Client: My target is methylated-DNA--protein-cysteine methyltransferase from Passeriformes, possibly just one domain: MGFDKDFEKQVVLLSPLGRMEISGCDKGVHEIKLPKPSVCEGAEELPEPLQQCTAWLRAYFCEPASTGTLPLSALSLCLADSFTRQVLWTLLNDVKFGEAVSYKQLADLAGNGRAARAVGGAMRSNPIPIIIPCHRVIRSSGDSGNYGGGQPMKEWLLCHERLQKEKLAQGGRC

The starting design is a 63-residue minibinder: QPMSQEEEEAEMILFARMYLRQFKETKSKRMRRFNRAMAENLLKYVRLPHFRRLADRILEEMR

A model of the two together, with the target as the first chain:
């Protein structure tokens, strides 16, 4: 019995990637499901972590300079595999907007440079994509690689971050 | 808390312009098709006349 199933609520957020399903409870965000052909309705009284998550995601797409810090209490990573958890936290903390790293580089950052294949597994099990930016992990060749929402969606996110970073470097003209 | 139709369709236009921007920026035919498909899928739900006109103009720029 996990807290994530007893009091879990869901909200649908319209985004440039499509309709995303966000689930969580009073203690944090449990999952972001990338768009699929399904219909969901949002709850009227959203728990605070879900409100913060939707606000963060809207800013990520529309006003990246204003994303600020999402309170870590808004995230709930219930991971049994300590290496997976370490990789996801390293990714969240160390790979910033507009940056990209290889699977090998992330393995190095997470403290086990020989575990690049295991990093790929961690990326596949990421329950909170975009906020935990698995789209920023690419192959050493520069090829974007696979992504839970599909390779074009990953490339879209990377391009979004590049274009927004270039706009900020030019003085923030919108 | 629920968004009005006006607010929802304004947001759809905003997102479609992001698809258009990436459509114009990419050299990849696959990514052009992806952005066009995403914009088409989103904008087919736009009904308000002034937003419908904007939506059609956006889609025309993606040809």
């Amino acid at each position: 019995m996990g807290f994530d199933k007893d009091f879990e609520k869901q909200v649908v957020l319209l985004s440039p990637l499509g309709r995303m399903e966000i689930s969580g409870c009073d203690k944090g965000v449990h999952e972001i499901k990338l768009p699929k052909p399904s219909v969901c309705e949002g709850a009227e009284e959203l728990p605070e972590p879900l409100q913060q998550c939707t606000a963060w995601l809207r800013a990520y797409f529309c006003e990246p300079a204003s994303t600020g810090t999402l309170p870590l209490s808004a995230l709930s990573l219930c991971l049994a595999d300590s290496f997976t958890r370490q990789v996801l936290w390293t990714l969240l903390n160390d790979v910033k907007f507009g940056e990209a790293v290889s699977y090998k580089q992330l393995a190095d950052l997470a403290g086990n440079g020989r575990a690049a294949r295991a990093v790929g597994g961690a990326m596949r099990s990421n329950p909170i994509p975009i906020i935990i930016p698995c789209h920023r992990v690419i192959r050493s060749s520069g090829d974007s690689g696979n992504y839970g929402g599909g390779q074009p969606m990953k490339e879209w996110l990377l391009c979004h971050e590049r274009l927004q970073k270039e706009k900020l470097a030019q003085g923030g003209r919108c | 808390q629920p968004m009005s139709q006006e607010e929802e369709e304004a947001e759809m236009i905003l997102f479609a312009r992001m698809y258009l921007r990436q459509f114009k920026e990419t050299k990849s035919k696959r990514m052009r098709r992806f952005n066009r498909a995403m914009a088409e899928n989103l904008l087919k739900y736009v009904r308000l006349p002034h937003f419908r006109r904007l939506a059609d103009r956006i889609l025309e720029e993606m040809r």

Where does it sit?

Consultant: Its first two helices cover a site with two main parts: target residues L14 to G18, running from strand into loop, and a helical face including P152, M153, E155, W156, C159, H160 and L163. Target R58, F61 and C62 lie alongside. The structures and effects are all computer predictions, with no lab measurement behind them.

Client: The first step is M18Y/F34W. What do the original residues touch, and what happens?

Consultant: Binder M18, on helix 1, rests against target P16, C62 and W156, while F34, on helix 2, covers target P152, M153 and W156. The predicted effect is strongly negative. The tryptophan keeps the same partners, but the tyrosine loses P16. The bulkier rings may fit poorly around W156, though neither mutation can be blamed individually.

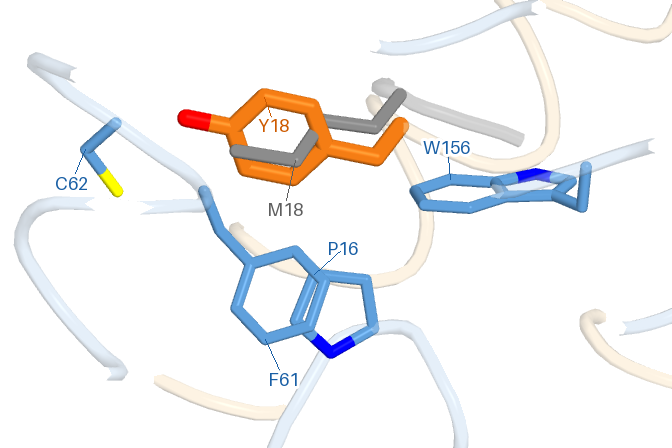
M18Y beside target P16, F61, C62 and W156, with the old side chain gray, the new one orange and target residues blue. The close-ups each come from a single predicted structure, whose polar contacts are dashed; a bond that most other predictions lack is treated as absent in the text.

Client: What about M31Q, where the helix 2 methionine lies against target P152, E155 and W156?

Consultant: Its predicted effect is neutral, so the parent sequence, meaning the best design so far, stays unchanged. Glutamine touches only P152 and hydrogen-bonds to its backbone, which may offset the lost packing.

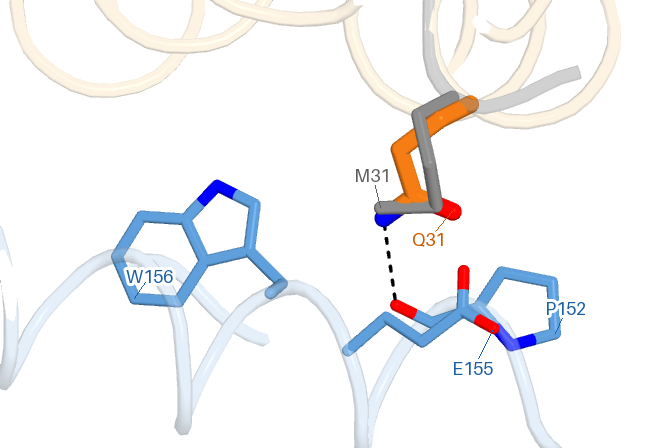
M31Q with target P152, E155 and W156.

Client: N35V replaces a helix 2 asparagine that hydrogen-bonds to target W156. How does that fare?

Consultant: The predicted effect is negative by a wide margin. The binder cannot be placed with confidence, so the new contacts are unknown. Valine's side chain cannot hydrogen-bond, and losing that link is a plausible cause.

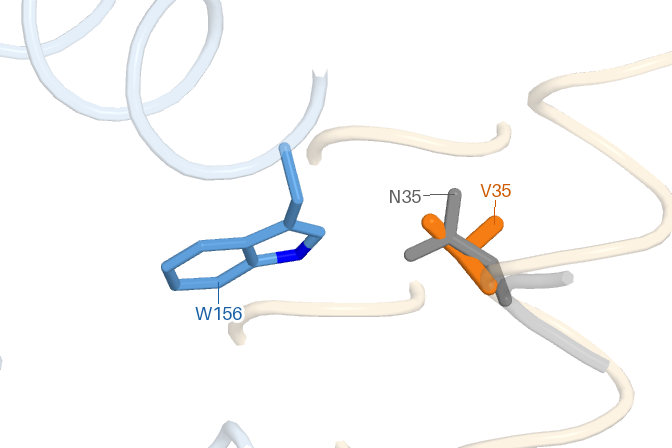
N35V with target W156.

Client: And Q22Y? That helix 1 glutamine touches target W156 and C159, hydrogen-bonding to both the backbone and side chain of W156.

Consultant: A large negative effect is predicted. Tyrosine contacts target W156, H160 and L163, trading the W156 hydrogen bonds for one to H160. Binder M18 also loses target C62, and binder R21 loses target L163, suggesting that the ring displaces helix 1.

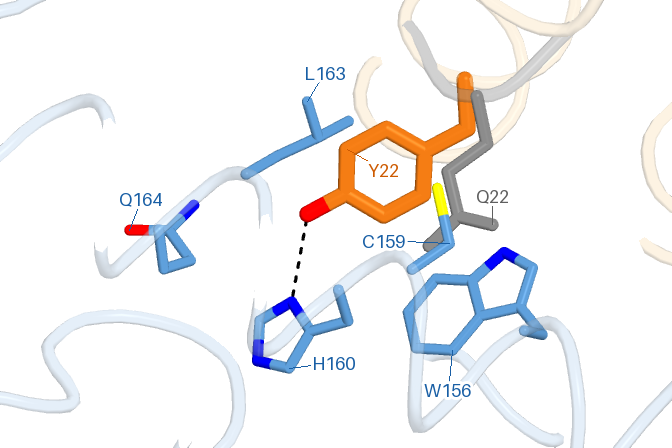
Q22Y among target W156, C159, H160 and L163.

Client: Next is L14I/E25F. The binder's own L14 only grazes target C62, and its E25 leans on target L163.

Consultant: The pair is neutral in the prediction and is not kept. Isoleucine makes no lasting target contact, while phenylalanine still meets L163. A more hydrophobic partner for that leucine seems to add little, at least in this pairing.

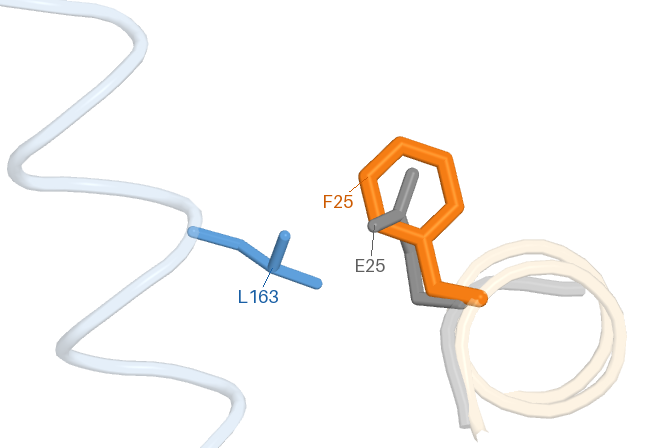
E25F with target L163.

Client: What does F15L do? This helix 1 phenylalanine lies across target L14, S15 and P16.

Consultant: It has a negative predicted effect. Leucine reaches the same residues, and binder M18 gains target F61, so the contacts alone don't explain it. Perhaps a flat ring covers this stretch better than a branched side chain.

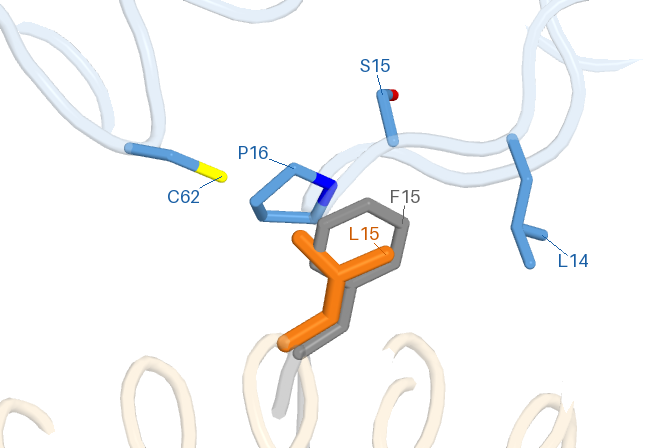
F15L with target L14, S15, P16 and C62.

Client: And F15V, replacing that same ring over target L14 to P16?

Consultant: The predicted effect is again negative. Valine keeps S15 and P16 but loses target L14, while binder M18 again picks up target F61. Both aliphatic replacements point toward a preference for an aromatic ring.

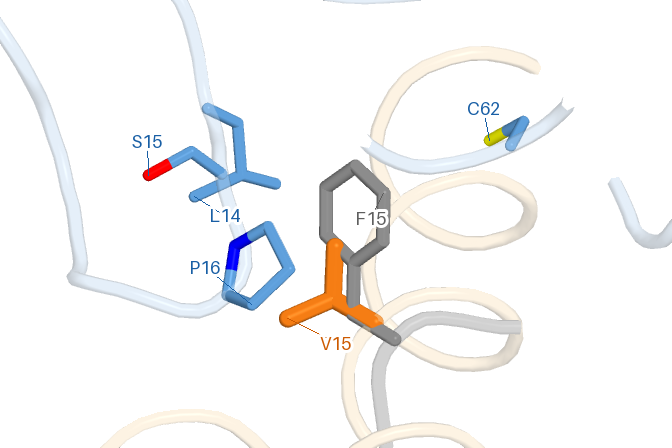
F15V with target L14, S15, P16 and C62.

Client: M12L/F15Y changes that phenylalanine along with binder M12, which rests on target L14. What follows?

Consultant: Here the predicted effect is positive, and both mutations enter the parent sequence. Leucine still touches target L14, and tyrosine spans target L14, S15 and P16. Unchanged partners leave the gain unexplained. Leucine is less flexible than methionine, and tyrosine keeps the ring while adding a hydroxyl, so either could contribute.

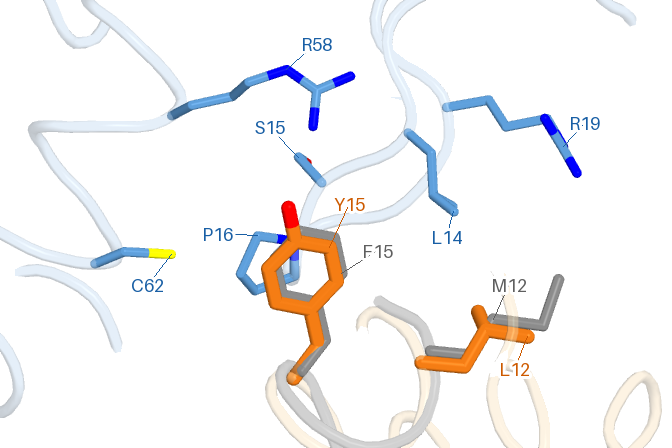
M12L/F15Y with target L14, S15, P16, R19, R58 and C62.

Client: How about Q22I? In the new parent sequence, the glutamine touches target W156 and C159 and bonds to the W156 backbone.

Consultant: That gives a strongly negative predicted effect. Isoleucine sits against target W156, C159 and H160 but makes no hydrogen bond. Hydrophobic contact apparently cannot substitute for the amide's polar link.

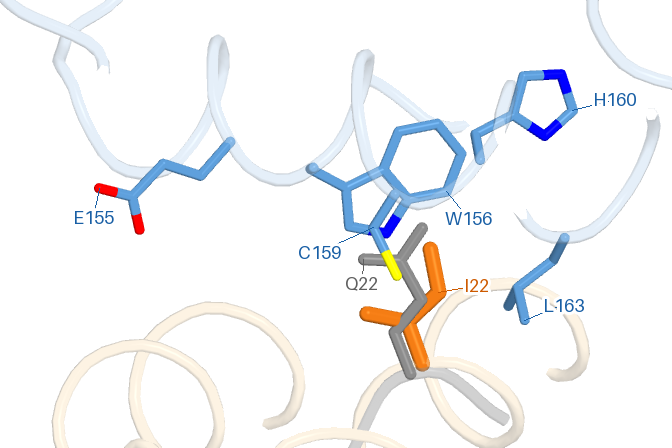
Q22I among target E155, W156, C159, H160 and L163.

Client: Then comes Y19I/F34I. Binder Y19 touches target P16 and W156 and hydrogen-bonds to the P16 backbone, while binder F34 covers target P152, M153 and W156.

Consultant: The predicted effect is sharply negative. Binder I19 keeps only its packing against P16, and I34 exchanges target M153 for E155. Elsewhere, binder M31 moves from target P152 and W156 to C159, and binder R21 loses target L163. Binder M38 reaches W156, and binder E25 forms a salt bridge with target K167. Removing both rings seems to rearrange the interface, though their shares cannot be separated.

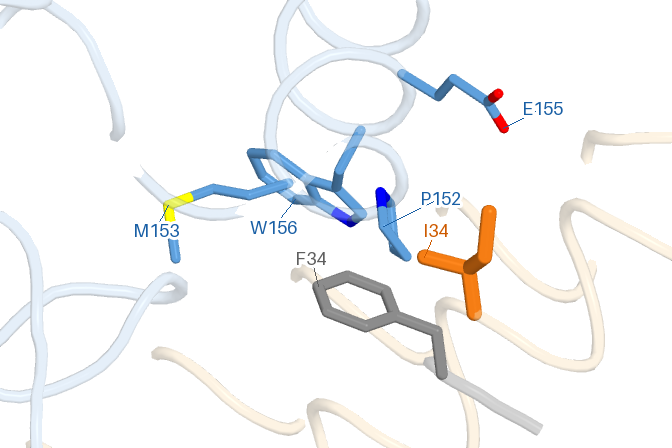
F34I with target P152, M153, E155 and W156.

Client: What about Y19H alone, at the tyrosine between target P16 and W156?

Consultant: A positive effect is predicted, and Y19H joins the parent sequence. Histidine preserves both contacts and the bond to the P16 backbone, and adds a hydrogen bond to W156. Its ring nitrogens can donate and accept at once, which probably helps it bridge the two parts of the site.

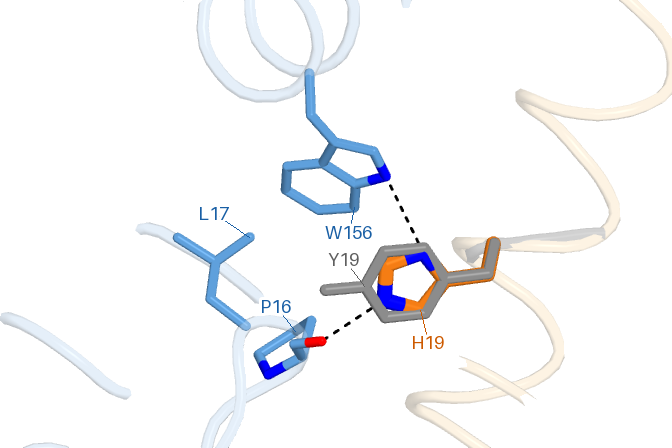
Y19H with target P16, L17 and W156.

Client: The next step is Y15F/N35E. Binder Y15 lies over target L14 to P16 and now also hydrogen-bonds to the target L14 backbone. Binder N35 bonds to target W156.

Consultant: Together they have a negative predicted effect. Phenylalanine keeps the packing without the backbone bond. Glutamate still bonds to W156, but binder M31 loses contact with that tryptophan. The missing hydroxyl, the new charge near a hydrophobic patch, or both could be responsible.

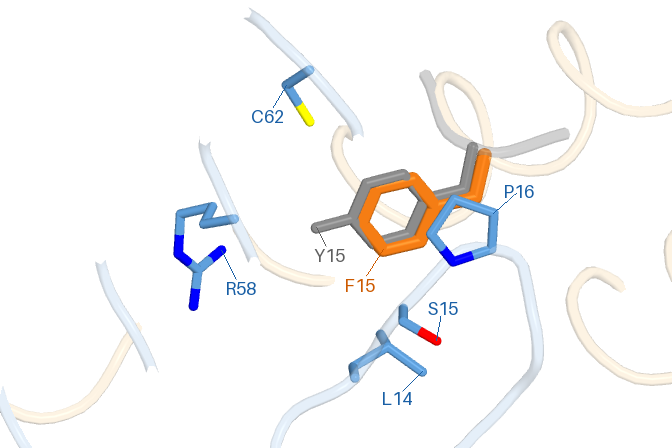
Y15F with target L14, S15, P16, R58 and C62.

Client: And E8L/R30E? Binder E8 has no consistent target partner, and binder R30 rests against target P152.

Consultant: The predicted effect is neutral, and neither is carried forward. Leucine just brushes target L14, and glutamate maintains the P152 contact. Tolerance of a charge reversal suggests that position 30's charge matters little. Its starting salt bridge to target E155 is already absent from the parent sequence.

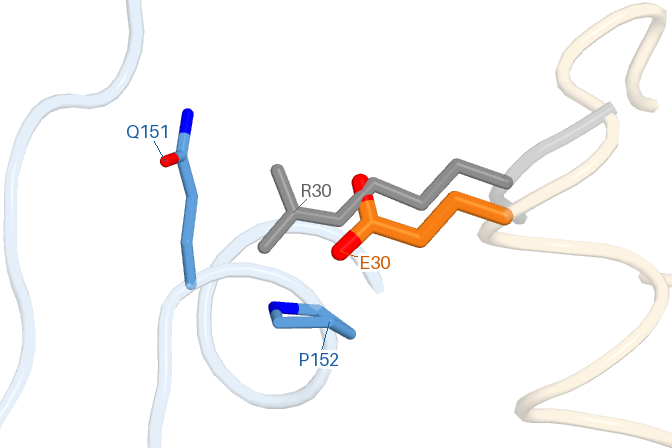
R30E with target Q151 and P152.

Client: M31A shortens the methionine lying on target P152, E155 and W156. What is the result?

Consultant: The effect comes out negative in the prediction. Alanine holds no stable target contact, although binder L42 gains target P16. Since glutamine is tolerated here in the starting design, the position probably needs enough length to reach the target, more than methionine specifically.

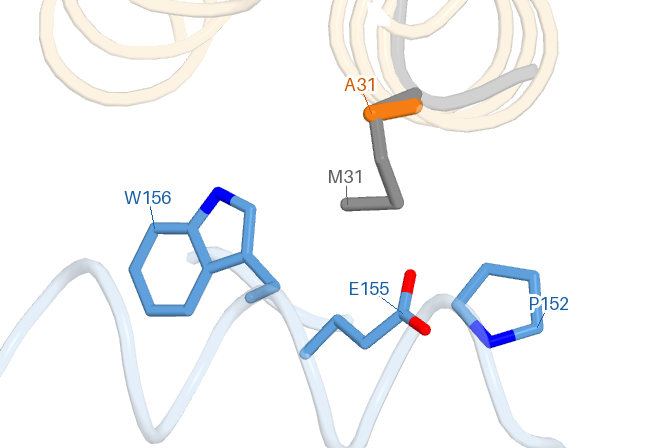
M31A with target P152, E155 and W156.

Client: How does R21V/M38N fare? Binder R21 contacts target L163, and binder M38 contacts target L17.

Consultant: Its predicted effect is neutral, leaving the parent sequence as it is. Valine only skims L163, and asparagine lightly touches target P16 and L17. Binder F34 now reaches L17 and binder L42 reaches P16, so neighbours may be compensating.

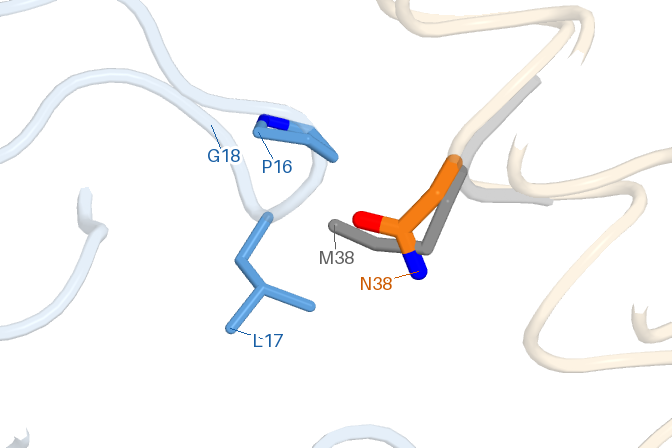
M38N with target P16, L17 and G18.

Client: What of Q22R, at the glutamine that touches target C159 and W156 and bonds to the latter's backbone?

Consultant: The predicted effect is heavily negative. Arginine lies along target W156, C159 and L163 without that bond. Binder M18 loses target C62, and binder R21 and E25 both lose L163. Tyrosine, isoleucine and arginine all forfeit the backbone bond, which suggests that glutamine's particular reach and amide geometry matter.

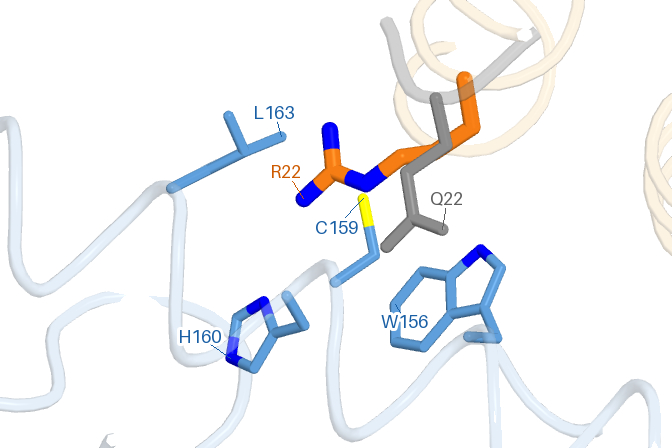
Q22R among target W156, C159, H160 and L163.

Client: And F34M, changing only the ring over target P152, M153 and W156?

Consultant: This has a large negative predicted effect. Methionine retains P152 and W156 but loses M153. A flexible chain probably fills this hydrophobic patch less well than a rigid phenyl ring. The tryptophan and isoleucine results fit a preference for phenylalanine, though each comes with a second mutation.

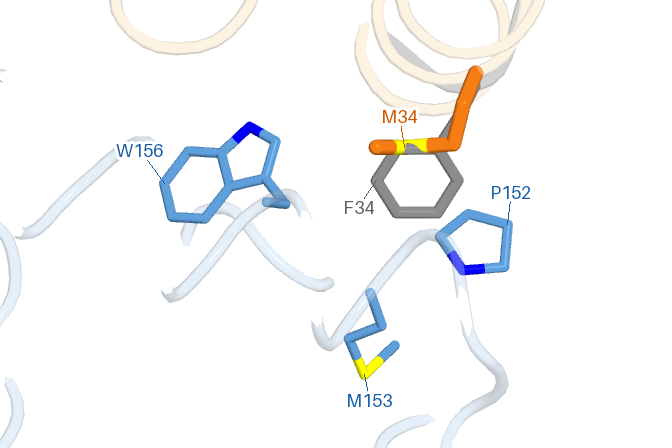
F34M with target P152, M153 and W156.

Client: Which design is best overall?

Consultant: The one carrying M12L/F15Y/Y19H, which is predicted to be far better than the start and has a confidently modelled interface: QPMSQEEEEAELILYARMHLRQFKETKSKRMRRFNRAMAENLLKYVRLPHFRRLADRILEEMR

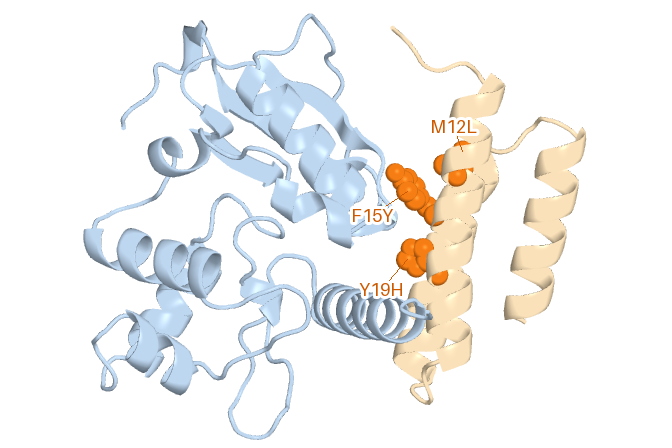
The final complex, with the target pale blue, the binder pale orange and the side chains changed by M12L/F15Y/Y19H as orange spheres.

Client: So what does this target want from a binder?

Consultant: The predictions favor surrounding target W156 with both hydrogen bonds and close packing. On the binder, that means glutamine at 22 for the tryptophan's backbone, asparagine at 35 for its side chain, and histidine at 19 to link it to target P16. Phenylalanine at 34 covers target P152, M153 and W156, supported by binder M18 and a long side chain at 31.

Along target L14 to P16, they favor an aromatic residue at binder position 15, with tyrosine there and leucine at 12 the best combination seen. Binder E11 keeps a salt bridge to target R58, though no step tests its value. Binder positions 8, 14, 21, 25, 30 and 38 look more forgiving, judging from paired mutations.

The predictions argue against replacing binder Q22 or F34, putting valine at 35, using leucine or valine at 15, or trimming 31 to alanine. They also disfavor enlarging 18 and 34 together. Around target W156, shape and well-placed hydrogen bonds appear to count for more than added bulk.